A minibinder against the ribosomal silencing factor RsfS

The target was RsfS from Deinococci, a protein that keeps the two ribosomal subunits from joining.

Target sequence: MPDVVQRIVDALDDRRAKDIAVLDLRRASETLDYFIVATGESSLQLRALEESVRDKLEAVGVRPKGVEGPSTRWVLLDYGFVVVHIMSPEARDFYDLEGLWADAERLEVTPTPPAATPPA

The site spanned a sheet, its neighbouring loops and a helical stretch of the target. Facing it was a 72-residue binder built from two helices.

Starting binder: MSREEEREAKRELFRAVERQLGEAYFAVLDIFDEAIEAADDEDREEIEEAKEEFQEEGTRLMNEILEELKRL

Here is the predicted structure of the unmutated complex.
């Protein structure tokens, strides 16, 4: 999993996002590389999750190419090769991006860096 | 247009369509919810049924559109 993707996962976990999913789209799409989908329970939490991701990536010099939101139901952060979707439960169920991309590989999410690398 | 510029343009198209579909969809849901709250008992059930139909058809349409964009 690319370093930027891991940092985004960690930022979402830092603000207690639910059901963080990483979709590897590289085998399913010629134009999209990674989607990250996470759930926030309130508009306030959606805003906090967005800020956490932006702050964590800015610390390593990575800036978004586009930002949509926050709305009461979802936020989109476009980093180019990875697009982050932070959604209310209603929006997540309704969009069902994981179903749309059911043929993509779903990566294992480990929010806290381990002290040792797990066996392959 | 270079290959990298073409990929970027397709990503921007995918992102923009995804964004606009979400914004439009939830704006309409909010309109339904306001109408439901304001309705009397007779009208409320009818409006709720219309909302449910919008959700079903809207999801199907958005899925079809996003499936087409996946092929770019």
């Amino acid at each position: 999993m690319p370093d930027v993707v891991q940092r985004i996962v960690d930022a979402l976990d830092d603000r207690r996002a639910k059901d963080i999913a990483v979709l590897d789209l590289r085998r399913a799409s010629e134009t999209l590389d990674y989607f990250i989908v996470a759930t926030g329970e309130s508009s306030l939490q959606l805003r906090a999750l967005e800020e956490s991701v932006r702050d964590k990536l800015e610390a390593v010099g990575v800036r978004p190419k586009g930002v949509e939101g926050p709305s009461t139901r979802w936020v989109l952060l476009d980093y180019g090769f990875v697009v982050v979707h932070i959604m209310s439960p209603e929006a997540r169920d309704f969009y069902d991006l994981e179903g749309l991309w059911a043929d993509a590989e779903r990566l294992e999410v480990t929010p806290t860096p381990p002290a040792a690398t797990p066996p392959a | 247009m270079s290959r990298e510029e073409e990929r970027e343009a397709k990503r921007e198209l995918f992102r923009a369509v995804e964004r606009q579909l979400g914004e439009a969809y939830f704006a309409v849901l909010d309109i339904f919810d306001e109408a439901i709250e304001a309705a009397d008992d007779e009208d409320r059930e009818e409006i709720e049924e219309a909302k449910e139909e919008f959700q079903e058809e809207g999801t199907r349409l958005m899925n079809e559109i996003l499936e087409e964009l996946k092929r770019l």

Every structure and binding outcome here came from computational prediction, and none from an assay. Each mutant was made from, and compared with, the best design up to that point, called the parent sequence. All swaps were in the binder.

1. The swap L66A shortened Leu66, which lay on the second helix against the target's Leu100. Predicted binding was essentially unchanged, and the parent sequence stayed. Alanine still reached Leu100, suggesting that a small side chain was enough here.

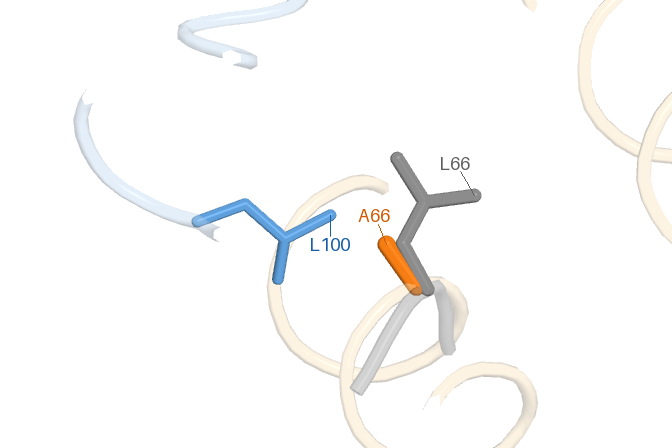
L66A beside the target's Leu100, with the old side chain in gray, the new one in orange and target residues in blue. The close-ups each come from a single predicted structure, whose polar contacts are dashed; only those that persist from model to model count as bonds in the text.

2. E18M replaced Glu18, a first-helix residue whose only contact was a hydrogen bond from its backbone to the target's Tyr95. The result was a large predicted gain, and this mutant became the parent sequence. Met18 kept that bond and nestled against the target's Trp74, His85, Tyr95 and Leu97, while the binder's Arg15 gained a salt bridge to the target's Glu68. A flexible, nonpolar side chain probably suited this largely hydrophobic patch much better than a carboxylate, which is costly to bury.

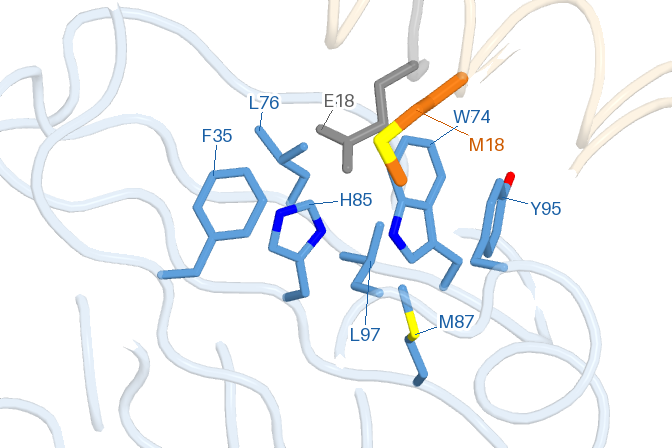
E18M with target residues including Trp74, His85, Tyr95 and Leu97.

3. L66I put an isomer in place of Leu66, the neighbour of the target's Leu100. Predicted binding was weaker, and the swap was dropped. Ile66 touched the target's Leu100 and Trp101, but the binder's Lys70 lost its packing with Leu100 and its salt bridge to the target's Asp103. Branching close to the backbone may have disturbed the local fit.

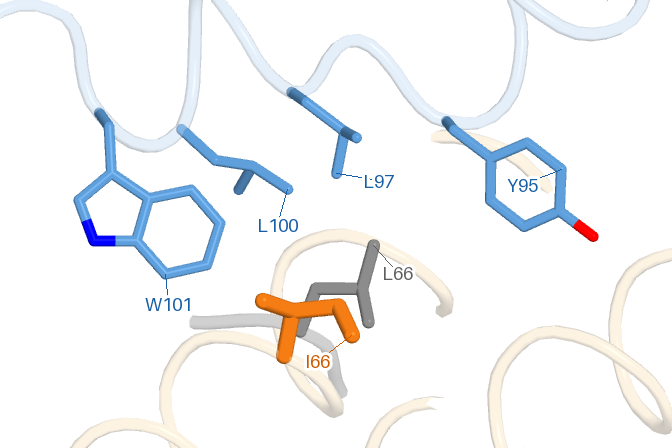
L66I near the target's Tyr95, Leu97, Leu100 and Trp101.

4. F14Y added a hydroxyl to Phe14, a first-helix residue resting on the target's Phe35. The prediction hardly moved, so the parent sequence was retained. Tyr14 found no stable partner, which suggested that the Phe35 contact contributed little in this setting.

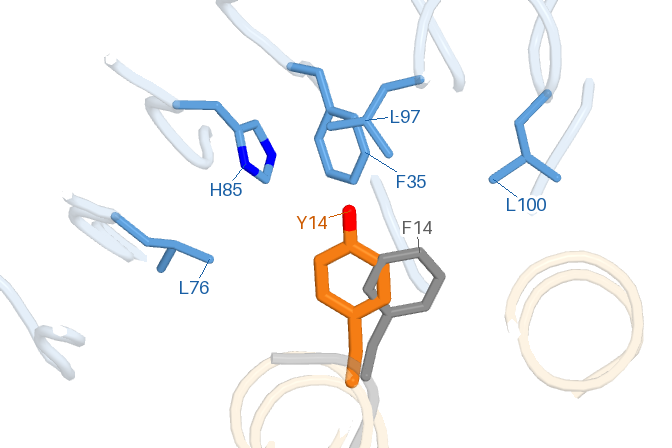
F14Y with the target's Phe35, Leu76 and His85 among the residues drawn.

5. This mutant combined R7L, R11L, F14Q and L72F. Arg7 had contacted the target's Glu30, Thr31 and Asp33, and Arg11 its Leu32, Gly80 and Asp78. Phe14 had met the target's Phe35, and the terminal Leu72 had grazed its Thr31. Together they gave a predicted loss and were discarded. The leucines lay along the target's loop around Thr31, while Gln14 and Phe72 had no lasting partners. Losing the salt bridges to Asp33 and Asp78 may have mattered, though no swap was isolated.

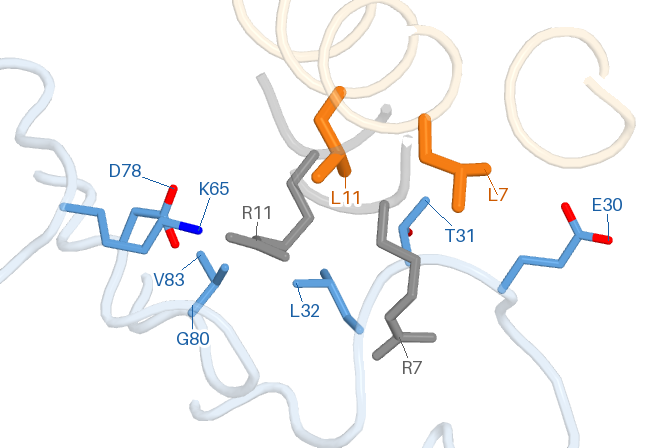
R7L and R11L near the target's Glu30, Thr31, Leu32 and Asp78.

6. R7K changed Arg7 alone, which had bonded to the backbone of the target's Glu30, lain against Thr31 and paired with Asp33. Predicted binding held level, and the swap was not adopted. Lys7 kept only the Thr31 contact, so arginine's polar bonds appeared dispensable, at least with a positive charge still present.

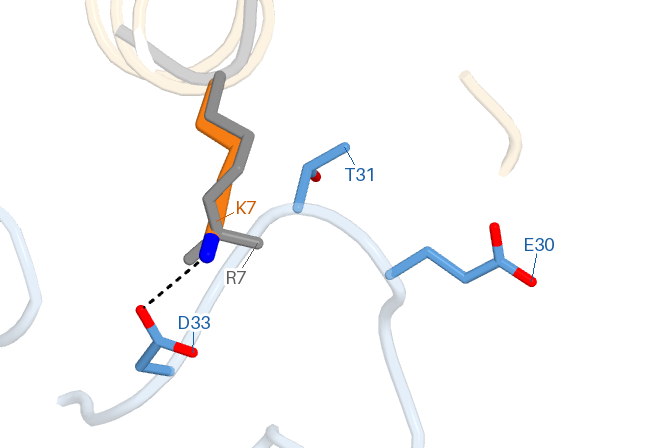
R7K beside the target's Glu30, Thr31 and Asp33.

7. Y25M exchanged the ring of Tyr25, which leaned from the first helix onto the target's Phe94, for a flexible chain. A large predicted loss ruled it out. Met25 still touched Phe94, so the contacts alone did not explain the drop. Perhaps a broad, rigid ring covered Phe94 in a way methionine could not.

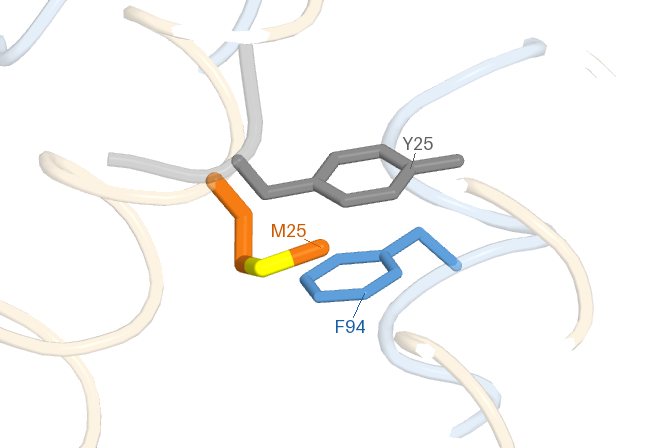
Y25M against the target's Phe94.

8. E67K reversed the charge of Glu67, a second-helix residue alongside the target's Leu100. There was no appreciable predicted change, and the parent sequence stood. Lys67 touched the same leucine, probably through the hydrocarbon stem that both side chains share.

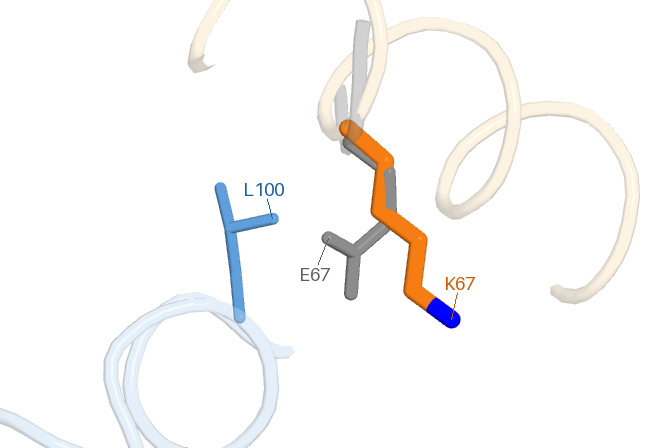
E67K next to the target's Leu100.

9. D30E lengthened Asp30, the first helix's salt-bridge partner for the target's Arg73. The mutant was on a par with the parent sequence in predicted binding and was set aside. Glu30 formed the same bridge, presumably because the flexible arginine could meet either acid.

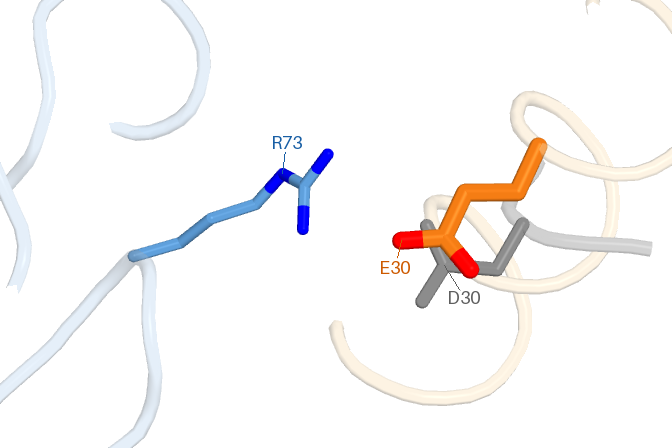
D30E facing the target's Arg73.

10. M18L replaced Met18, which lay among the target's Trp74, His85, Tyr95 and Leu97. Predicted binding weakened, so methionine stayed. Leu18 kept Trp74 and Tyr95 but lost His85 and Leu97. Being nonpolar was apparently only part of the requirement, and methionine's longer, unbranched chain probably fitted better.

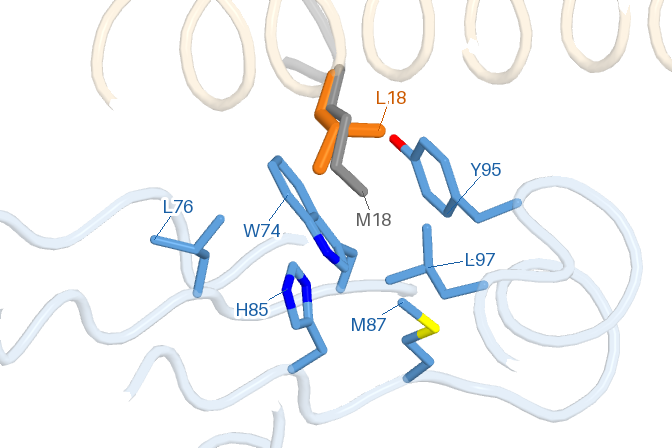
M18L with target residues including Trp74, His85, Tyr95 and Leu97.

11. M62W, L66Y and K70L altered the second helix together. Met62 had rested on the target's Phe94 and Tyr95, Leu66 on its Leu100, and Lys70 had engaged its Leu100, Trp101 and Asp103. Predicted binding fell sharply, and the mutant was rejected. No reliable binding arrangement emerged. Crowding by the larger rings and removal of lysine's polar bonds were both plausible causes.

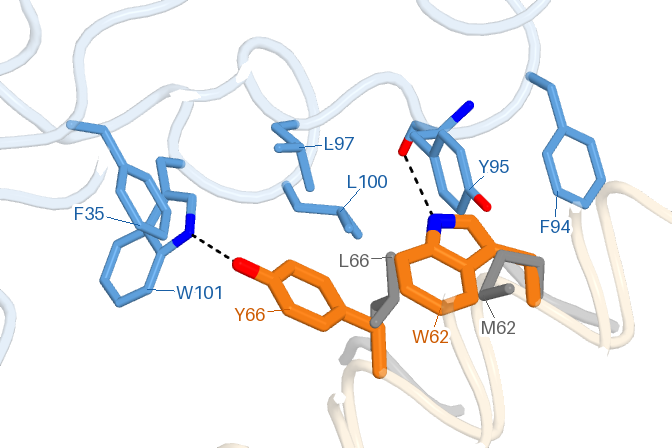
M62W and L66Y near the target's Phe94, Tyr95, Leu100 and Trp101.

12. R15P, M18S and L72H came as a set. Arg15 had lain over the target's Leu76 and bridged to its Glu68 and Asp78, Met18 had occupied the patch by its Tyr95, and Leu72 had brushed its Thr31. The predicted loss was large, and none was kept. The binder's placement became uncertain. Proline can break a helix and serine offers little nonpolar surface, so either might have been responsible.

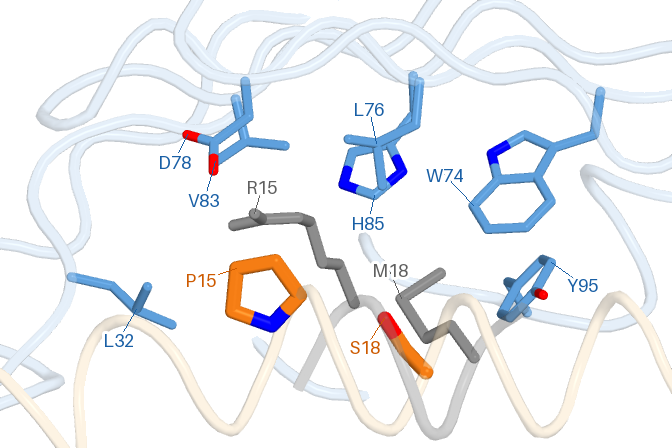
R15P and M18S with the target's Trp74, Leu76, Asp78 and Tyr95.

13. This mutant carried R19H, G22V and G58M. Arg19 had paired with the target's Glu68 and touched its Trp74. Both glycines had only skimmed the target's Phe94, with Gly22 also near its Tyr95. Predicted binding was much weaker, leaving the parent sequence in place. The complex could not be modelled with confidence. The glycines may have allowed a close approach that side chains blocked, although the loss of arginine could also have counted.

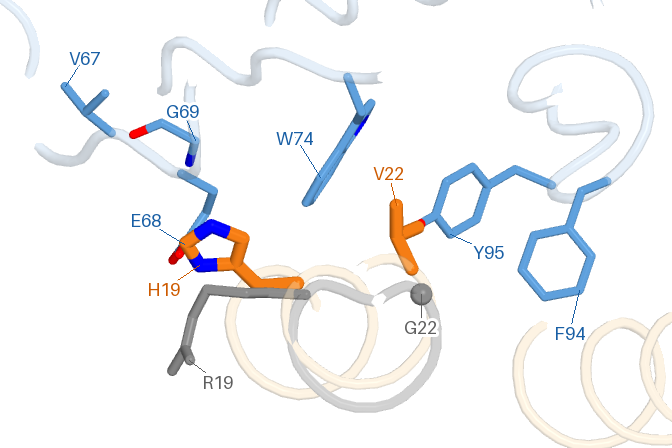
R19H and G22V, laid onto the parent sequence's pose, near the target's Glu68, Trp74, Phe94 and Tyr95.

14. E8Q, R11Q, Y25L and G58E were made together. Glu8 had no regular partner, Arg11 had bridged to the target's Asp78, Tyr25 had lain on its Phe94, and Gly58 had sat just beside that ring. A steep predicted loss followed, and the set was dropped. There was no dependable model of the contacts. Removing the Tyr25 ring echoed mutant 7, but the other swaps could have contributed.

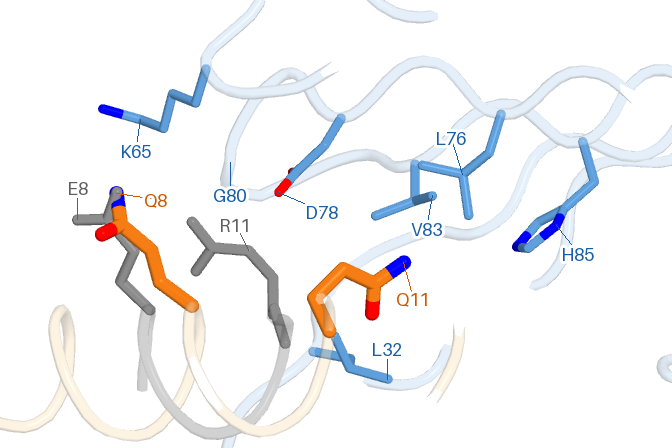
E8Q and R11Q near the target's Leu32, Lys65, Asp78 and Gly80.

15. R7H, Y25V, F26Y and G58W formed one mutant. Arg7 had held the target's loop from Glu30 to Asp33. Tyr25, Phe26 and, marginally, Gly58 had surrounded the target's Phe94, with Phe26 also meeting its Arg73, Glu90 and Ala91. Predicted binding was far weaker, and the parent sequence remained. No clear docking position was found. Reshaping several neighbours of Phe94 at once may have spoiled the fit.

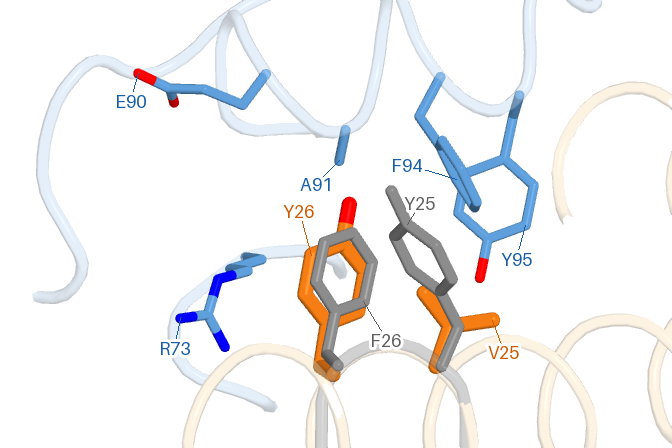
Y25V and F26Y with the target's Arg73, Glu90, Ala91 and Phe94.

16. K10V, F14Y and T59K involved both helices. Lys10 had touched the target's Thr31 and Phe14 its Phe35, while Thr59 had only just reached its Phe94. A large predicted gain made this the new parent sequence. Val10 kept Thr31, Tyr14 met the target's Leu32 and Phe35, and Lys59 lay along Phe94 and formed a salt bridge with the target's Asp93. That bridge was a plausible contributor. F14Y alone had been neutral, so the gain probably needed at least one of the other swaps.

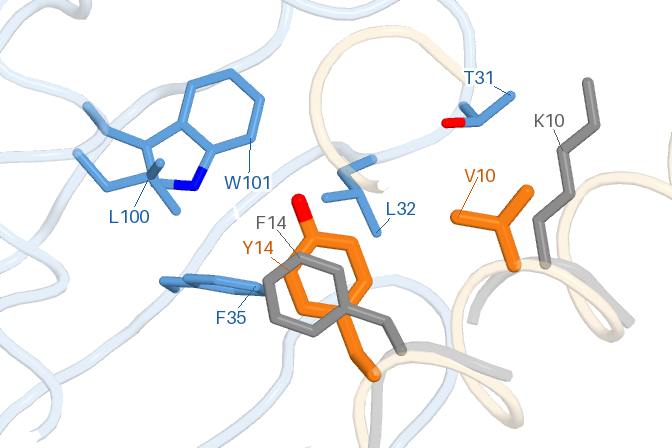
K10V and F14Y near the target's Thr31, Leu32 and Phe35.

17. This mutant joined R11Q, F26H, L29H and L72M. Arg11 had paired with the target's Asp78, and Phe26 had sat among its Arg73, Glu90, Ala91 and Phe94. Leu29 and Leu72 had lightly touched the target's Glu90 and Thr31, respectively. The predicted loss was large, and all were discarded. Gln11 hydrogen-bonded to the backbone of the target's Gly80 and His26 to its Glu90, while His29 and Met72 held no contact. The new bonds may have been poor substitutes for a salt bridge and a nonpolar ring.

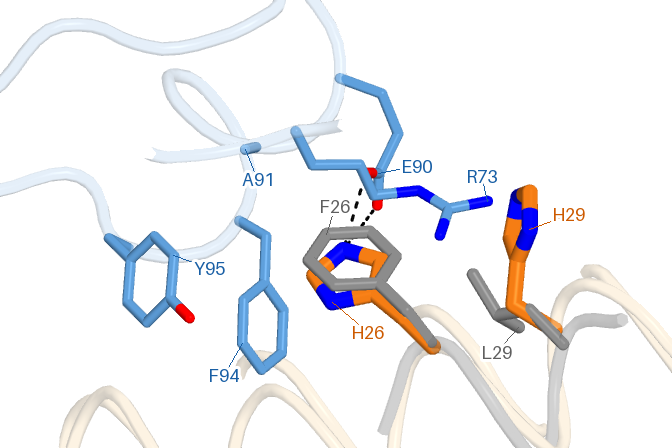
F26H and L29H beside the target's Arg73, Glu90, Ala91 and Phe94.

18. L66Y, this time alone, replaced the leucine that rested on the target's Leu100. Predicted binding dropped a long way, so Leu66 stayed. Tyr66 reached the target's Leu97 as well as Leu100, but the extra contact probably came with crowding. With alanine tolerated and isoleucine unfavorable, this position seemed sensitive to both bulk and shape.

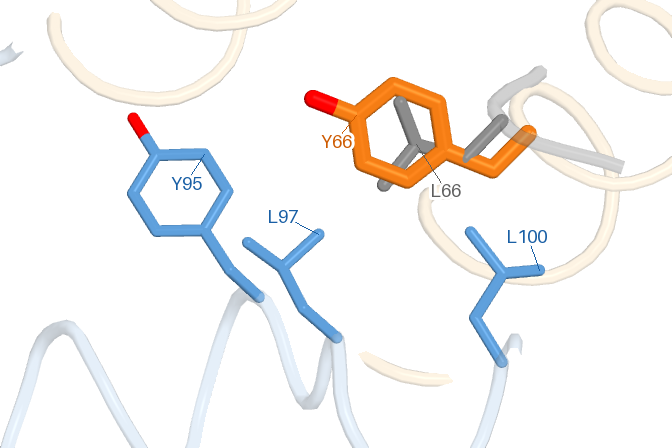
L66Y near the target's Tyr95, Leu97 and Leu100.

19. E6R, R7K, N63R and L69I were combined. Glu6 and Leu69 had no steady partners, Arg7 had contacted the target's Glu30, Thr31 and Asp33, and Asn63 had grazed its Leu100. Predicted binding was stronger, and the mutant became the parent sequence. Arg6 and Lys7 lay against Thr31, Lys7 paired with Asp33, and Ile69 stayed out of contact. Arg63 touched Leu100, bridged to the target's Asp96 and bonded to its Gly99 backbone. The binder's Tyr14 also gained a hydrogen bond to the target's His85, which Met18 no longer touched. Added positive charge probably suited this acidic surface, though no single swap could be credited.

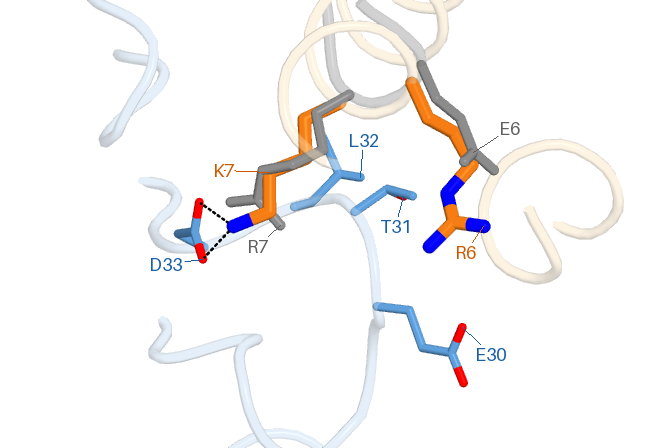
E6R and R7K with the target's Glu30, Thr31, Leu32 and Asp33.

Mutant 19 was the best design overall, with a confidently modelled interface and much stronger predicted binding than the start. It carried E18M, then K10V, F14Y and T59K, then E6R, R7K, N63R and L69I.

Final binder: MSREERKEAVRELYRAVMRQLGEAYFAVLDIFDEAIEAADDEDREEIEEAKEEFQEEGKRLMREILEEIKRL

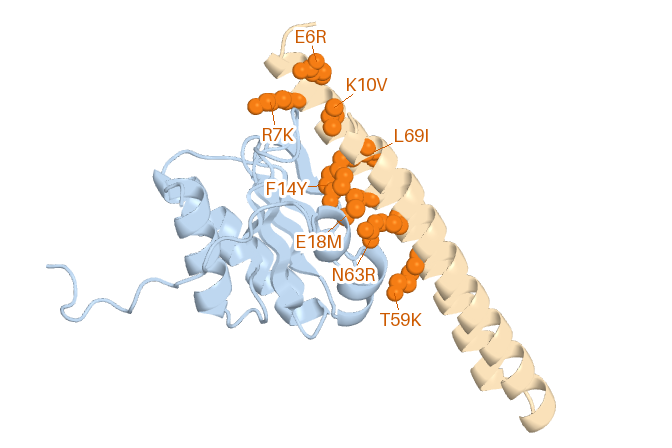
The whole final complex, with the target in pale blue, the binder in pale orange and side chains that differ from the start as orange spheres.

The predictions favored a nonpolar centre with charged partners around it. The clearest preferences in the binder were for methionine at 18, ending up against the target's Leu76 and Tyr95, and for the Tyr25 ring on its Phe94. The binder's Phe26 and Met62 also enclosed Phe94, and its Tyr14 lay by the target's Phe35 and His85. Position 66, facing the target's Leu100, accepted leucine or alanine.

Around that centre, the favored design set positive side chains against the target's acids: Lys7 with Asp33, Arg11 and Arg15 with Asp78, Arg15 and Arg19 with Glu68, Lys59 with Asp93, Arg63 with Asp96, and Lys70 with Asp103. Most were changed only in groups, so their individual worth remained uncertain. Either acid served at binder position 30, opposite the target's Arg73, and either charge at 67.

The predictions argued against glutamate or leucine at binder position 18, methionine at 25, and isoleucine or tyrosine at 66. On the weaker evidence of combined swaps, they also discouraged proline within the first helix, removing the arginines that faced the sheet, and adding side chains at Gly22 and Gly58, where the binder passed close to the target's Phe94.